# Side-chain swaps in a nanobody designed against a polyketide cyclase/dehydrase

The site on this polyketide cyclase/dehydrase from Actinomycetota posed a mixed chemical problem. Acidic side chains and exposed loop backbone lay beside leucine, valine, isoleucine and proline. A binder had to cover the nonpolar surface without taking water away from polar groups and leaving them unpaired.

Target sequence: MATLRSELAIAKPADVVWSVVVDDPIESWFPLIASSAVEGTSRTIVLQDGTKVEERIVTRDSTLRRFQYQIVGGDLPVESHLGTVDVIETSPTSSLVVYSTEIAPDAIGDVMGPAIAESLSGIRDRLE

Starting nanobody (VHH) sequence: EVQLVESGGGVVQPGGSLRLSCAASGFTFDEAAMSWVRQAPGKGPEWVSSITISGLIILYADSVKGRFTISRDNSKNTLYLQMNSLRPEDTALYYCAKEAGFLGNYDYSSQGTLVTVSS

Modelled complex:
């Protein structure tokens, strides 16, 4: 089990940053992802090479500004996964975004670590 | 009909090398993630390596990282495993498999080719 975390301060109000996380398609800020489709709590992901990943949204809490999801199927060899994105208000005009991932097997952590760090930059860049 | 046919197994001394091949037919190979799995005598299946459709993501078990290299040639519908610096504990039946989501959950797998590493 790999435990991964990246964080990034963003000079935008927390609700603005949160809307990117929950309202925008994930491919708009997560570079490894080519497309996505959401139906209820199910999310289908297609990676840049066409690889399919099936996810379940398990937390979408606008009070906490916490979004959590799990990989539940598709073509990626995953044993277990939980992704967590938190948007923390640090001032009326600034936020800290924390992206955490618990994932097995440990080998996929070498791919996921850089990916979640790059996705945080993607969130910031989309707001600028 | 789906077929996965592997080759390249054999007997090799410790420190030696082998290259396994897996020829695929009966499905769209360039739309499928592929894996190598091994099963040592008296043991359960052990995942070895996986590669996504174009090789965007390549994963290795810790036990083989740095020694084995997975690759694919989508124009030939063929999956490869280059095995270097072989050890006696690499002795196993090696088979290729088409991924079906979770690790160890495969749509199709080959019958396997035996790799024996002994002095």
């Amino acid at each position: 089990m790999a435990t991964l975390r990246s964080e990034l301060a963003i000079a935008k109000p927390a609700d603005v940053v949160w809307s990117v996380v929950v309202d925008d398609p994930i491919e708009s800020w997560f570079p490894l992802i080519a497309s996505s489709a959401v139906e209820g709590t199910s999310r289908t992901i297609v990676l840049q090479d066409g690889t399919k990943v099936e996810e379940r949204i398990v937390t979408r809490d606008s009070t906490l500004r916490r979004f959590q999801y799990q990989i539940v199927g598709g073509d990626l060899p995953v044993e277990s996964h939980l992704g967590t994105v938190d948007v923390i208000e640090t001032s009326p005009t600034s936020s800290l975004v924390v992206y955490s991932t618990e994932i097995a097997p440990d080998a996929i952590g070498d791919v996921m670590g850089p990916a979640i760090a790059e996705s945080l930059s993607g969130i910031r860049d989309r707001l600028e | 009909e789906v077929q996965l046919v592997e080759s390249g197994g054999g007997v090799v001394q410790p420190g030696g090398s082998l290259r396994l091949s897996c020829a695929a037919s009966g499905f769209t190979f360039d739309e499928a993630a592929m894996s190598w799995v091994r099963q040592a005598p008296g043991k359960g299946p052990e995942w070895v390596s996986s590669i996504t459709i174009s090789g965007l993501i390549i994963l290795y078990a810790d036990s083989v990282k740095g020694r084995f290299t997975i690759s694919r040639d989508n124009s030939k519908n063929t999956l490869y495993l280059q095995m270097n610096s072989l050890r006696p504990e690499d002795t196993a039946l090696y088979y290729c498999a088409k991924e079906a989501g979770f690790l160890g959950n495969y749509d199709y797998s080959s019958q396997g080719t035996l790799v024996t590493v002994s002095s």

All structures were predicted, and the effect of each swap was inferred from how the model scored the interface, so nothing was measured. Each trial was compared with the baseline, meaning the best design up to that point. Residues are numbered sequentially along each chain, without an antibody numbering scheme.

## Trial 1: L56->D

In the starting design, binder L56 rested against target L32, Q48 and D49. Swapping it for aspartate gave a variant that ranked far worse. The model could not place this variant with confidence, so its contacts were unknown. A likely cause was repulsion between the new carboxylate and that of target D49.

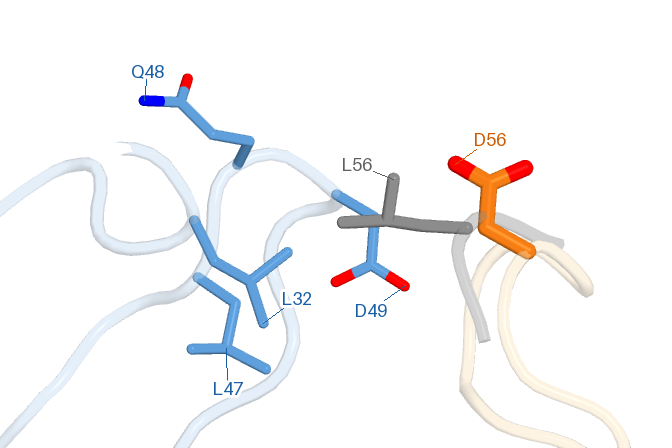
The L56->D swap, with the old side chain in gray, the new one in orange and target L32, L47, Q48 and D49 in blue. The close-ups each come from a single predicted structure, whose polar contacts are dashed; the text goes by what most predictions agree on, which may be fewer bonds.

## Trial 2: I53->H and A100->T

Histidine replaced binder I53, which lay on target G50 and T51, and threonine replaced A100, which only grazed target G74. The pair was inferior by the score. No reliable binding geometry emerged, and the loss could not be assigned to either swap.

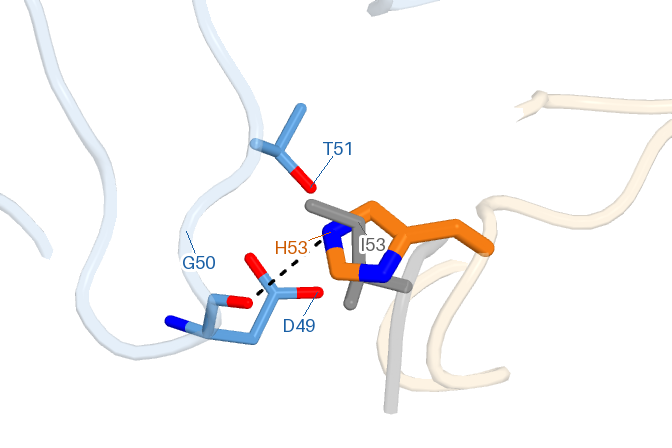
The I53->H swap beside target D49, G50 and T51.

## Trial 3: L56->T

Binder L56, in contact with target L32, Q48 and D49, became threonine. This variant ranked worse than the baseline, and its placement was uncertain. Threonine is shorter than leucine and branches at the beta carbon, so it may have given up reach while crowding the nearby backbone.

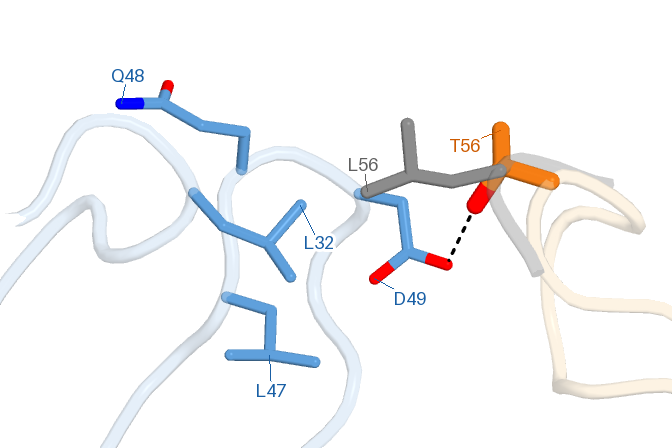
The L56->T swap with target L32, L47, Q48 and D49.

## Trial 4: I53->P and L56->D

Proline took the place of binder I53, over target G50 and T51, while aspartate replaced L56, next to target L32, Q48 and D49. By the score, the result was far inferior. The prediction yielded no dependable complex. Proline could have distorted the binder loop, but L56->D had already caused a large drop alone, so any added cost was unknown.

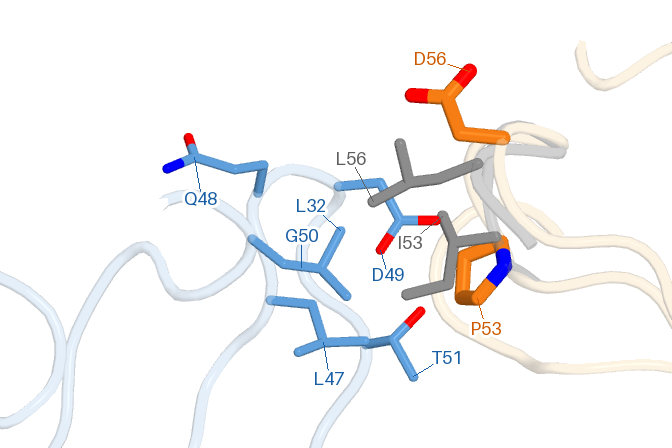
The I53->P and L56->D variant laid onto the earlier design's pose, with target L32, L47, Q48, D49, G50 and T51.

## Trial 5: L56->S

Serine was substituted for binder L56, removing the side chain that met target L32, Q48 and D49. The ranking was essentially unchanged, and the baseline kept its leucine.

S56 touched target D49 and formed a hydrogen bond to it. Elsewhere, binder S54 lost its backbone hydrogen bond to target D49, and binder I53 and F102 lost contact with target T51 and E79, respectively. The new bond may have offset these losses. A large nonpolar side chain was evidently not essential here.

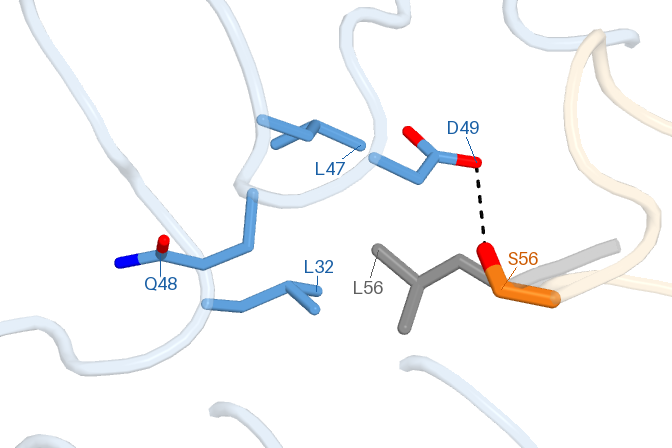
The L56->S swap among target L32, L47, Q48 and D49.

## Trial 6: A100->N

Binder A100, at the edge of contact with target G74, was changed to asparagine. The variant ranked level with the baseline and was not carried forward. N100 was just as marginal a neighbor of target G74, although binder G101 gained a backbone-to-backbone hydrogen bond with target V78. The side chain probably had too little contact to matter much.

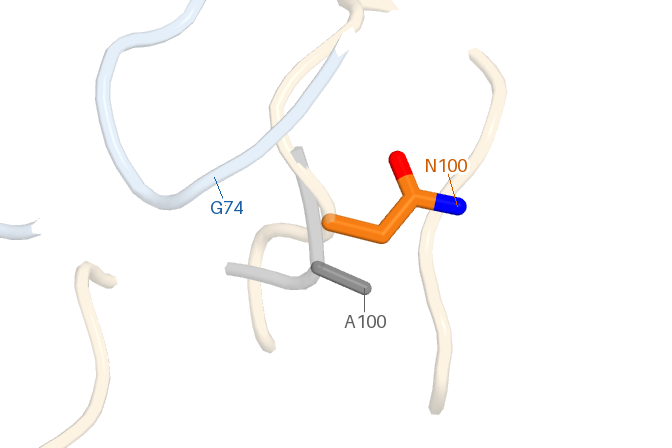
The A100->N swap near target G74.

## Trial 7: S54->K

Binder S54 sat against target D49, forming both a side-chain and a backbone hydrogen bond with it. With lysine in its place the design ranked better, and it became the baseline.

K54 kept the packing and the backbone bond but lost the bond made by the serine hydroxyl. Binder L56 gained a backbone hydrogen bond to target D49. No salt bridge was modelled, so the benefit may have come from a better-seated loop, or from a general attraction between lysine and this acidic surface.

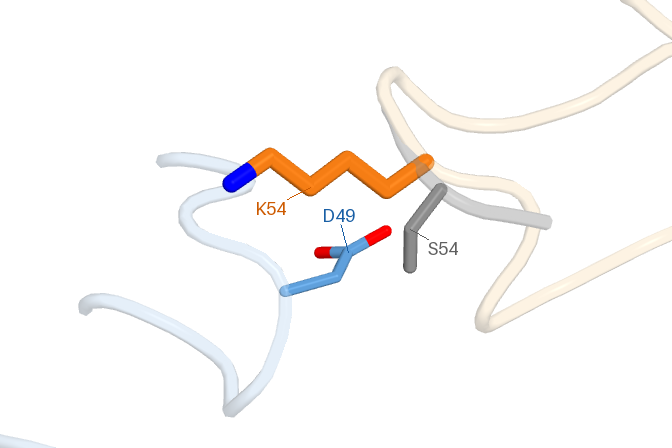
The S54->K swap next to target D49.

## Trial 8: L56->S

In the baseline carrying K54, binder L56 contacted target L32, L47, Q48 and D49 and had a backbone hydrogen bond to that aspartate. Serine in this setting was neither superior nor inferior by the score, and leucine stayed.

S56 again touched target D49 and hydrogen-bonded to it. Binder T52 and K54 lost their hydrogen bonds to the same residue, and binder I57 came away from target L76. Serine seemed to support another way of holding the aspartate, though the contacts did not fully explain why these losses cost so little.

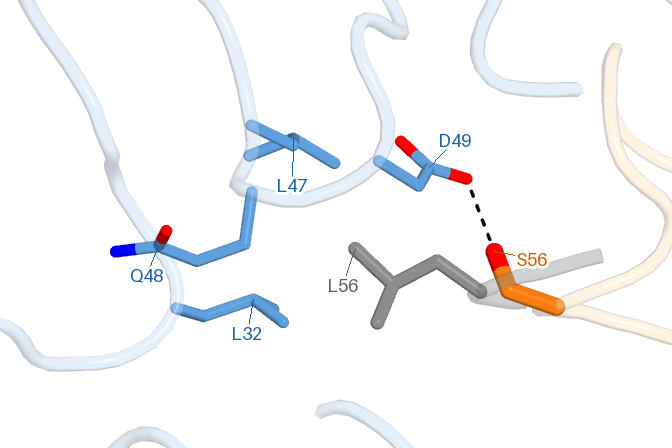
The L56->S swap shown against target L32, L47, Q48 and D49.

## Trial 9: L56->S and I57->L

Serine again replaced binder L56, the neighbor of target L32, L47, Q48 and D49, while leucine replaced I57, which lay against target L76 and V111. Together the swaps ranked far worse, and the model found no convincing arrangement of the two chains.

Because L56->S alone had been neutral on this baseline, the loss pointed to I57->L or to the combination. Moving the branch point outward may have spoiled the fit of a loop that had already lost some packing.

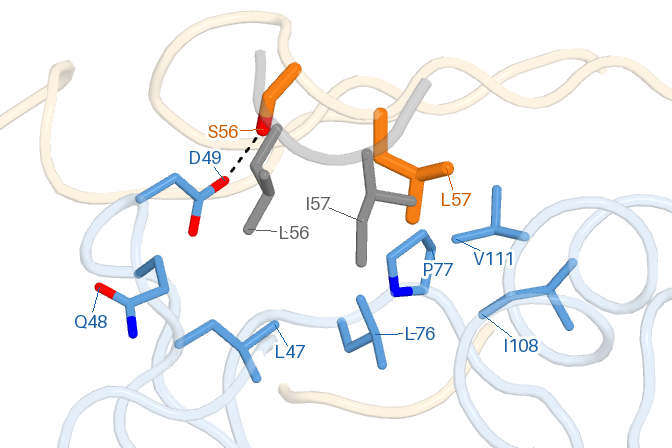
The L56->S and I57->L swaps with target L47, Q48, D49, L76, P77, I108 and V111.

## Trial 10: I57->V

Binder I57, touching target L76 and V111, was shortened to valine. The two designs ranked about equally, so isoleucine was retained. V57 reached both of the same target residues. Valine shares the beta branch of isoleucine, which suggested that shape near the backbone mattered more here than the extra carbon.

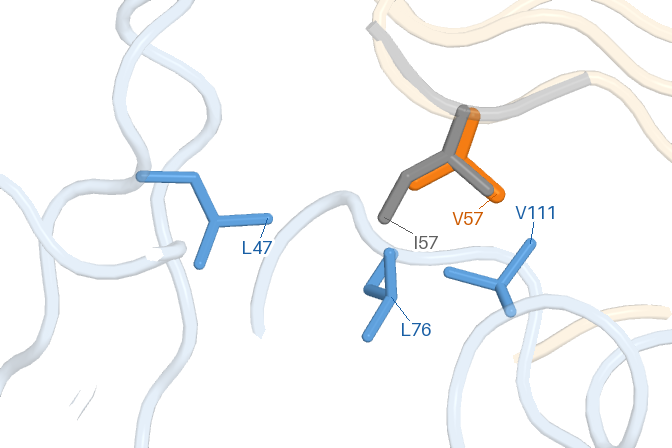
The I57->V swap facing target L47, L76 and V111.

## Trial 11: G55->R

Arginine was introduced at binder G55, which had only brushed target D49. The variant was far inferior by the score and could not be positioned reliably. Glycine permits tight turns that other residues resist, so arginine may have strained the loop or lacked room. Positive charge near this acidic site was therefore no guarantee of a gain.

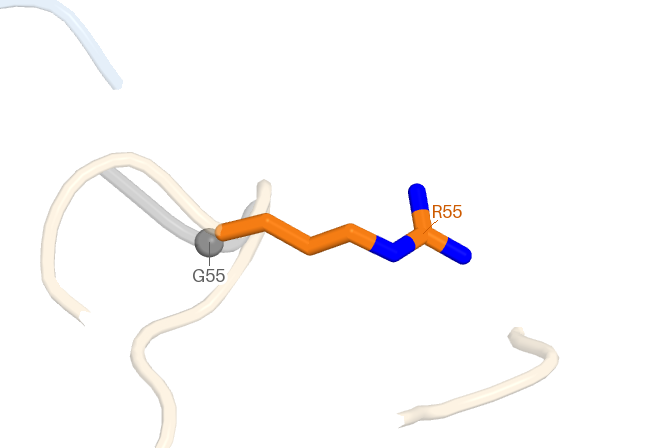
The G55->R swap, with no target residue close enough to be drawn.

## Trial 12: L56->Y

Tyrosine replaced binder L56, which spanned target L32, L47, Q48 and D49. It ranked worse. Y56 still met target L32 and D49 but no longer met L47 or Q48, and binder K54 lost its backbone hydrogen bond to target D49. The rigid ring probably fitted this surface poorly and displaced the adjacent backbone.

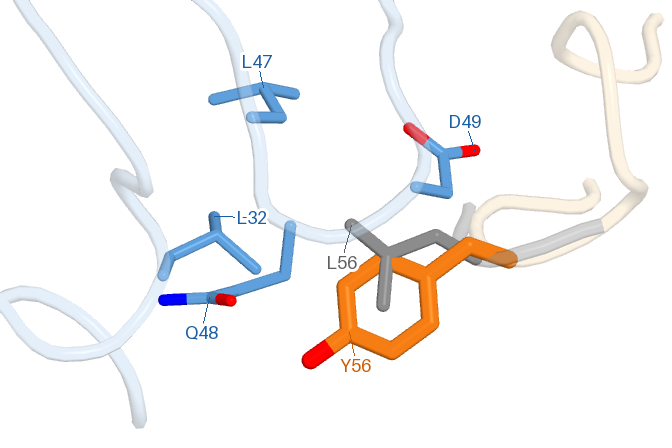
The L56->Y swap beside target L32, L47, Q48 and D49.

## Trial 13: I53->Y

Binder I53, which in this baseline lay across target D49, G50 and T51, became tyrosine. The variant was far superior by the score and was adopted as the baseline.

Y53 stayed on target G50 and T51 and extended to target D75, which it both touched and hydrogen-bonded. It also made backbone hydrogen bonds to target D49 and T51, while binder G55 gained one to target D49. Tyrosine likely suited the position because its ring could cover the strand while its hydroxyl reached a carboxylate on another loop, a bond unavailable to isoleucine.

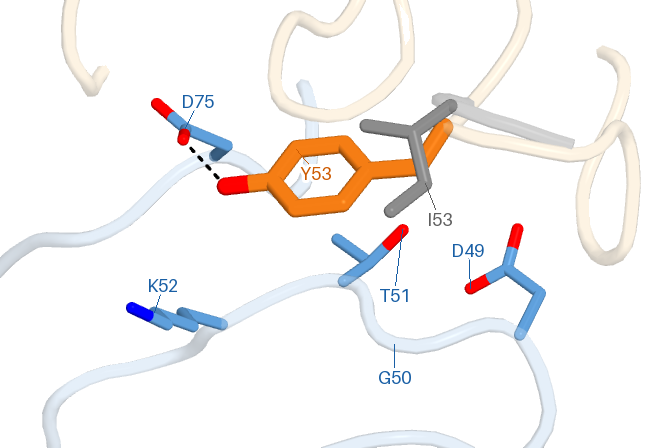
The I53->Y swap with target D49, G50, T51, K52 and D75.

## Trial 14: T52->S and Y53->I

Serine replaced binder T52, which hydrogen-bonded to target D49 and rested on target T51. At the same time Y53, linking target D49, G50 and T51 with target D75, returned to isoleucine. This design ranked far worse.

S52 kept the hydrogen bond but not the contact with target T51, and I53 touched only target D49 and G50. Binder G55 lost its backbone bond to target D49, and binder L56 parted from target L47. Undoing the tyrosine swap could plausibly explain the drop, leaving the effect of T52->S unresolved.

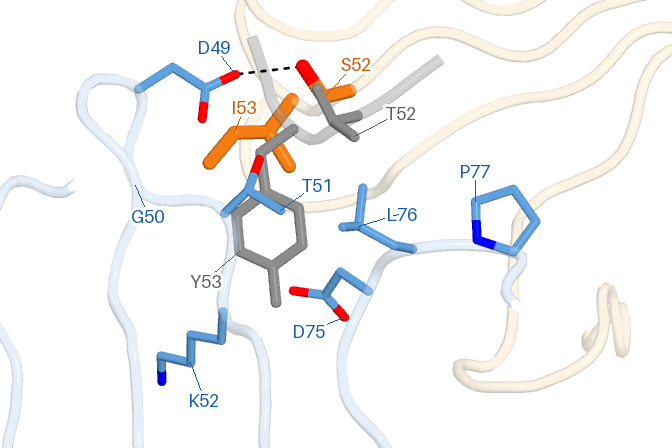
The T52->S and Y53->I swaps near target D49, G50, T51, K52, D75, L76 and P77.

## Trial 15: L56->T and L103->F

Binder L56, against target L32, L47, Q48 and D49, became threonine. Binder L103, which lay on target P77, E79 and P105 and paired its backbone with that of target V78, became phenylalanine. The score placed the variant far below the baseline.

T56 formed hydrogen bonds with target D49 but left the other neighbors of the leucine uncovered. F103 preserved the earlier contacts and added packing against target V78. Threonine had been unfavorable alone and was a likely contributor despite its hydrogen bonds, although a cost from phenylalanine could not be excluded.

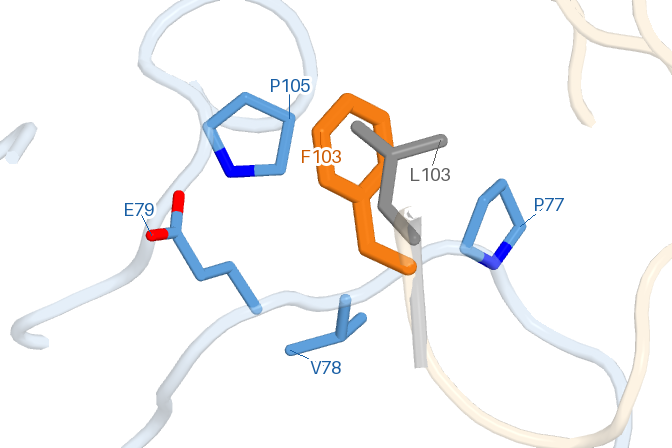
The L103->F swap with target P77, V78, E79 and P105.

## Trial 16: L59->I and F102->L

Isoleucine replaced binder L59, then in contact with target A107 and I108, and leucine replaced F102, which covered target I71, V72, V78 and E79. The double swap ranked better, and both changes entered the baseline.

I59 kept the helix contacts and also reached target P77, whereas L102 touched only target V72. A closer fit at the proline may have helped, as might removal of the bulky ring, but neither swap was tested alone. The narrower footprint at position 102 showed that a design could improve while giving up contacts.

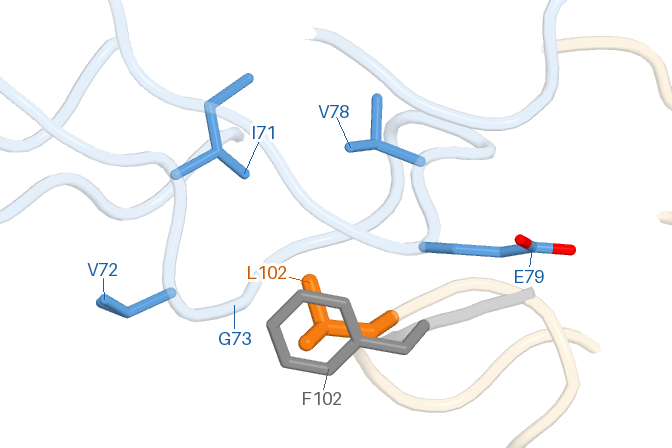
The F102->L swap beside target I71, V72, G73, V78 and E79.

## Trial 17: S50->D and L56->V

Binder S50, adjacent to target P77, became aspartate, and L56, on target L32, L47, Q48 and D49, became valine. The pair proved inferior by the score and was not kept.

D50 still touched target P77. V56 retained target L47 and D49, including the backbone hydrogen bond, but lost target L32 and Q48. Either a charge placed against a nonpolar ring or another beta-branched residue at position 56 could have been responsible.

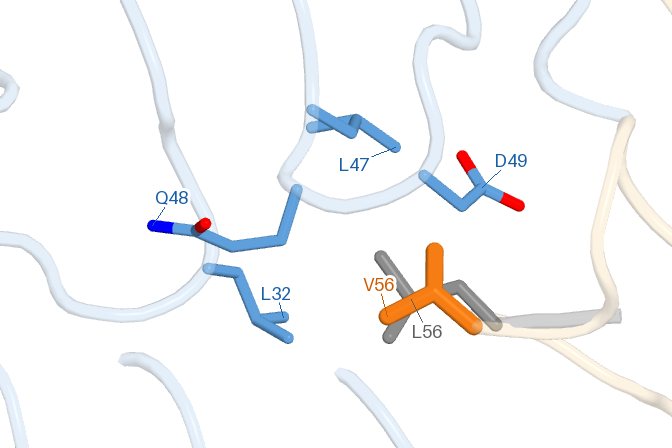
The L56->V swap with target L32, L47, Q48 and D49.

## The design with I53->Y, S54->K, L59->I and F102->L

The best design overall combined the swaps from trials 7, 13 and 16. It ranked far better than the start, and its interface was predicted with confidence.

Final nanobody sequence: EVQLVESGGGVVQPGGSLRLSCAASGFTFDEAAMSWVRQAPGKGPEWVSSITYKGLIIIYADSVKGRFTISRDNSKNTLYLQMNSLRPEDTALYYCAKEAGLLGNYDYSSQGTLVTVSS

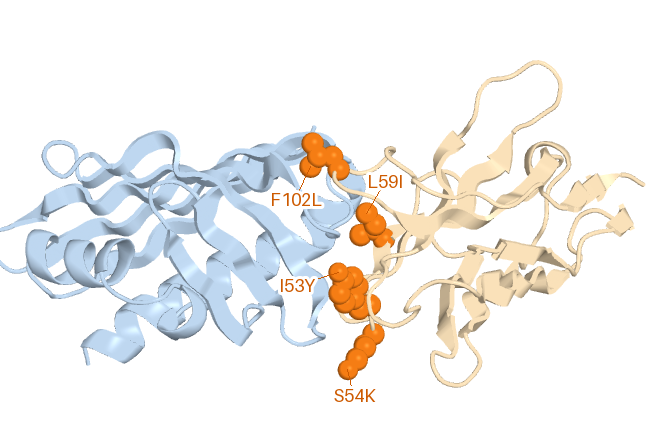
The whole final complex, with the target in pale blue, the binder in pale orange and the side chains that differ from the start as orange spheres.

## What the predictions favored against this target

The predictions favored a binder loop that surrounded target D49 with hydrogen bonds, supplied by binder T52 and by backbone bonds along residues 53 to 56. The largest gain came from tyrosine at position 53, which joined the target strand at G50 and T51 to target D75. Lysine was preferred to serine at position 54, and glycine was strongly preferred to arginine at 55. Position 56 accepted either leucine, covering target L32 and L47, or serine, bonding to target D49.

Beside this polar center, the favored side chains were medium-sized and aliphatic. Isoleucine or valine at binder position 57 met target L76 and V111. Binder I59 and L102, supported only as a pair, lay on target P77, A107 and I108 and on target V72, respectively, while binder L103 covered target P77 to E79 and P105. Backbone pairing of binder G101 and L103 with target G74 and V78 completed the modelled interface, along with packing by binder A33, W47 and S50 and a salt bridge from binder K65 to target D110. None of these supporting contacts was tested in isolation.

The predictions argued against aspartate, threonine or tyrosine at binder position 56 and against arginine in place of G55. I57->L, S50->D, L56->V and histidine or proline at position 53 also warranted caution, although each appeared only within a losing pair of swaps.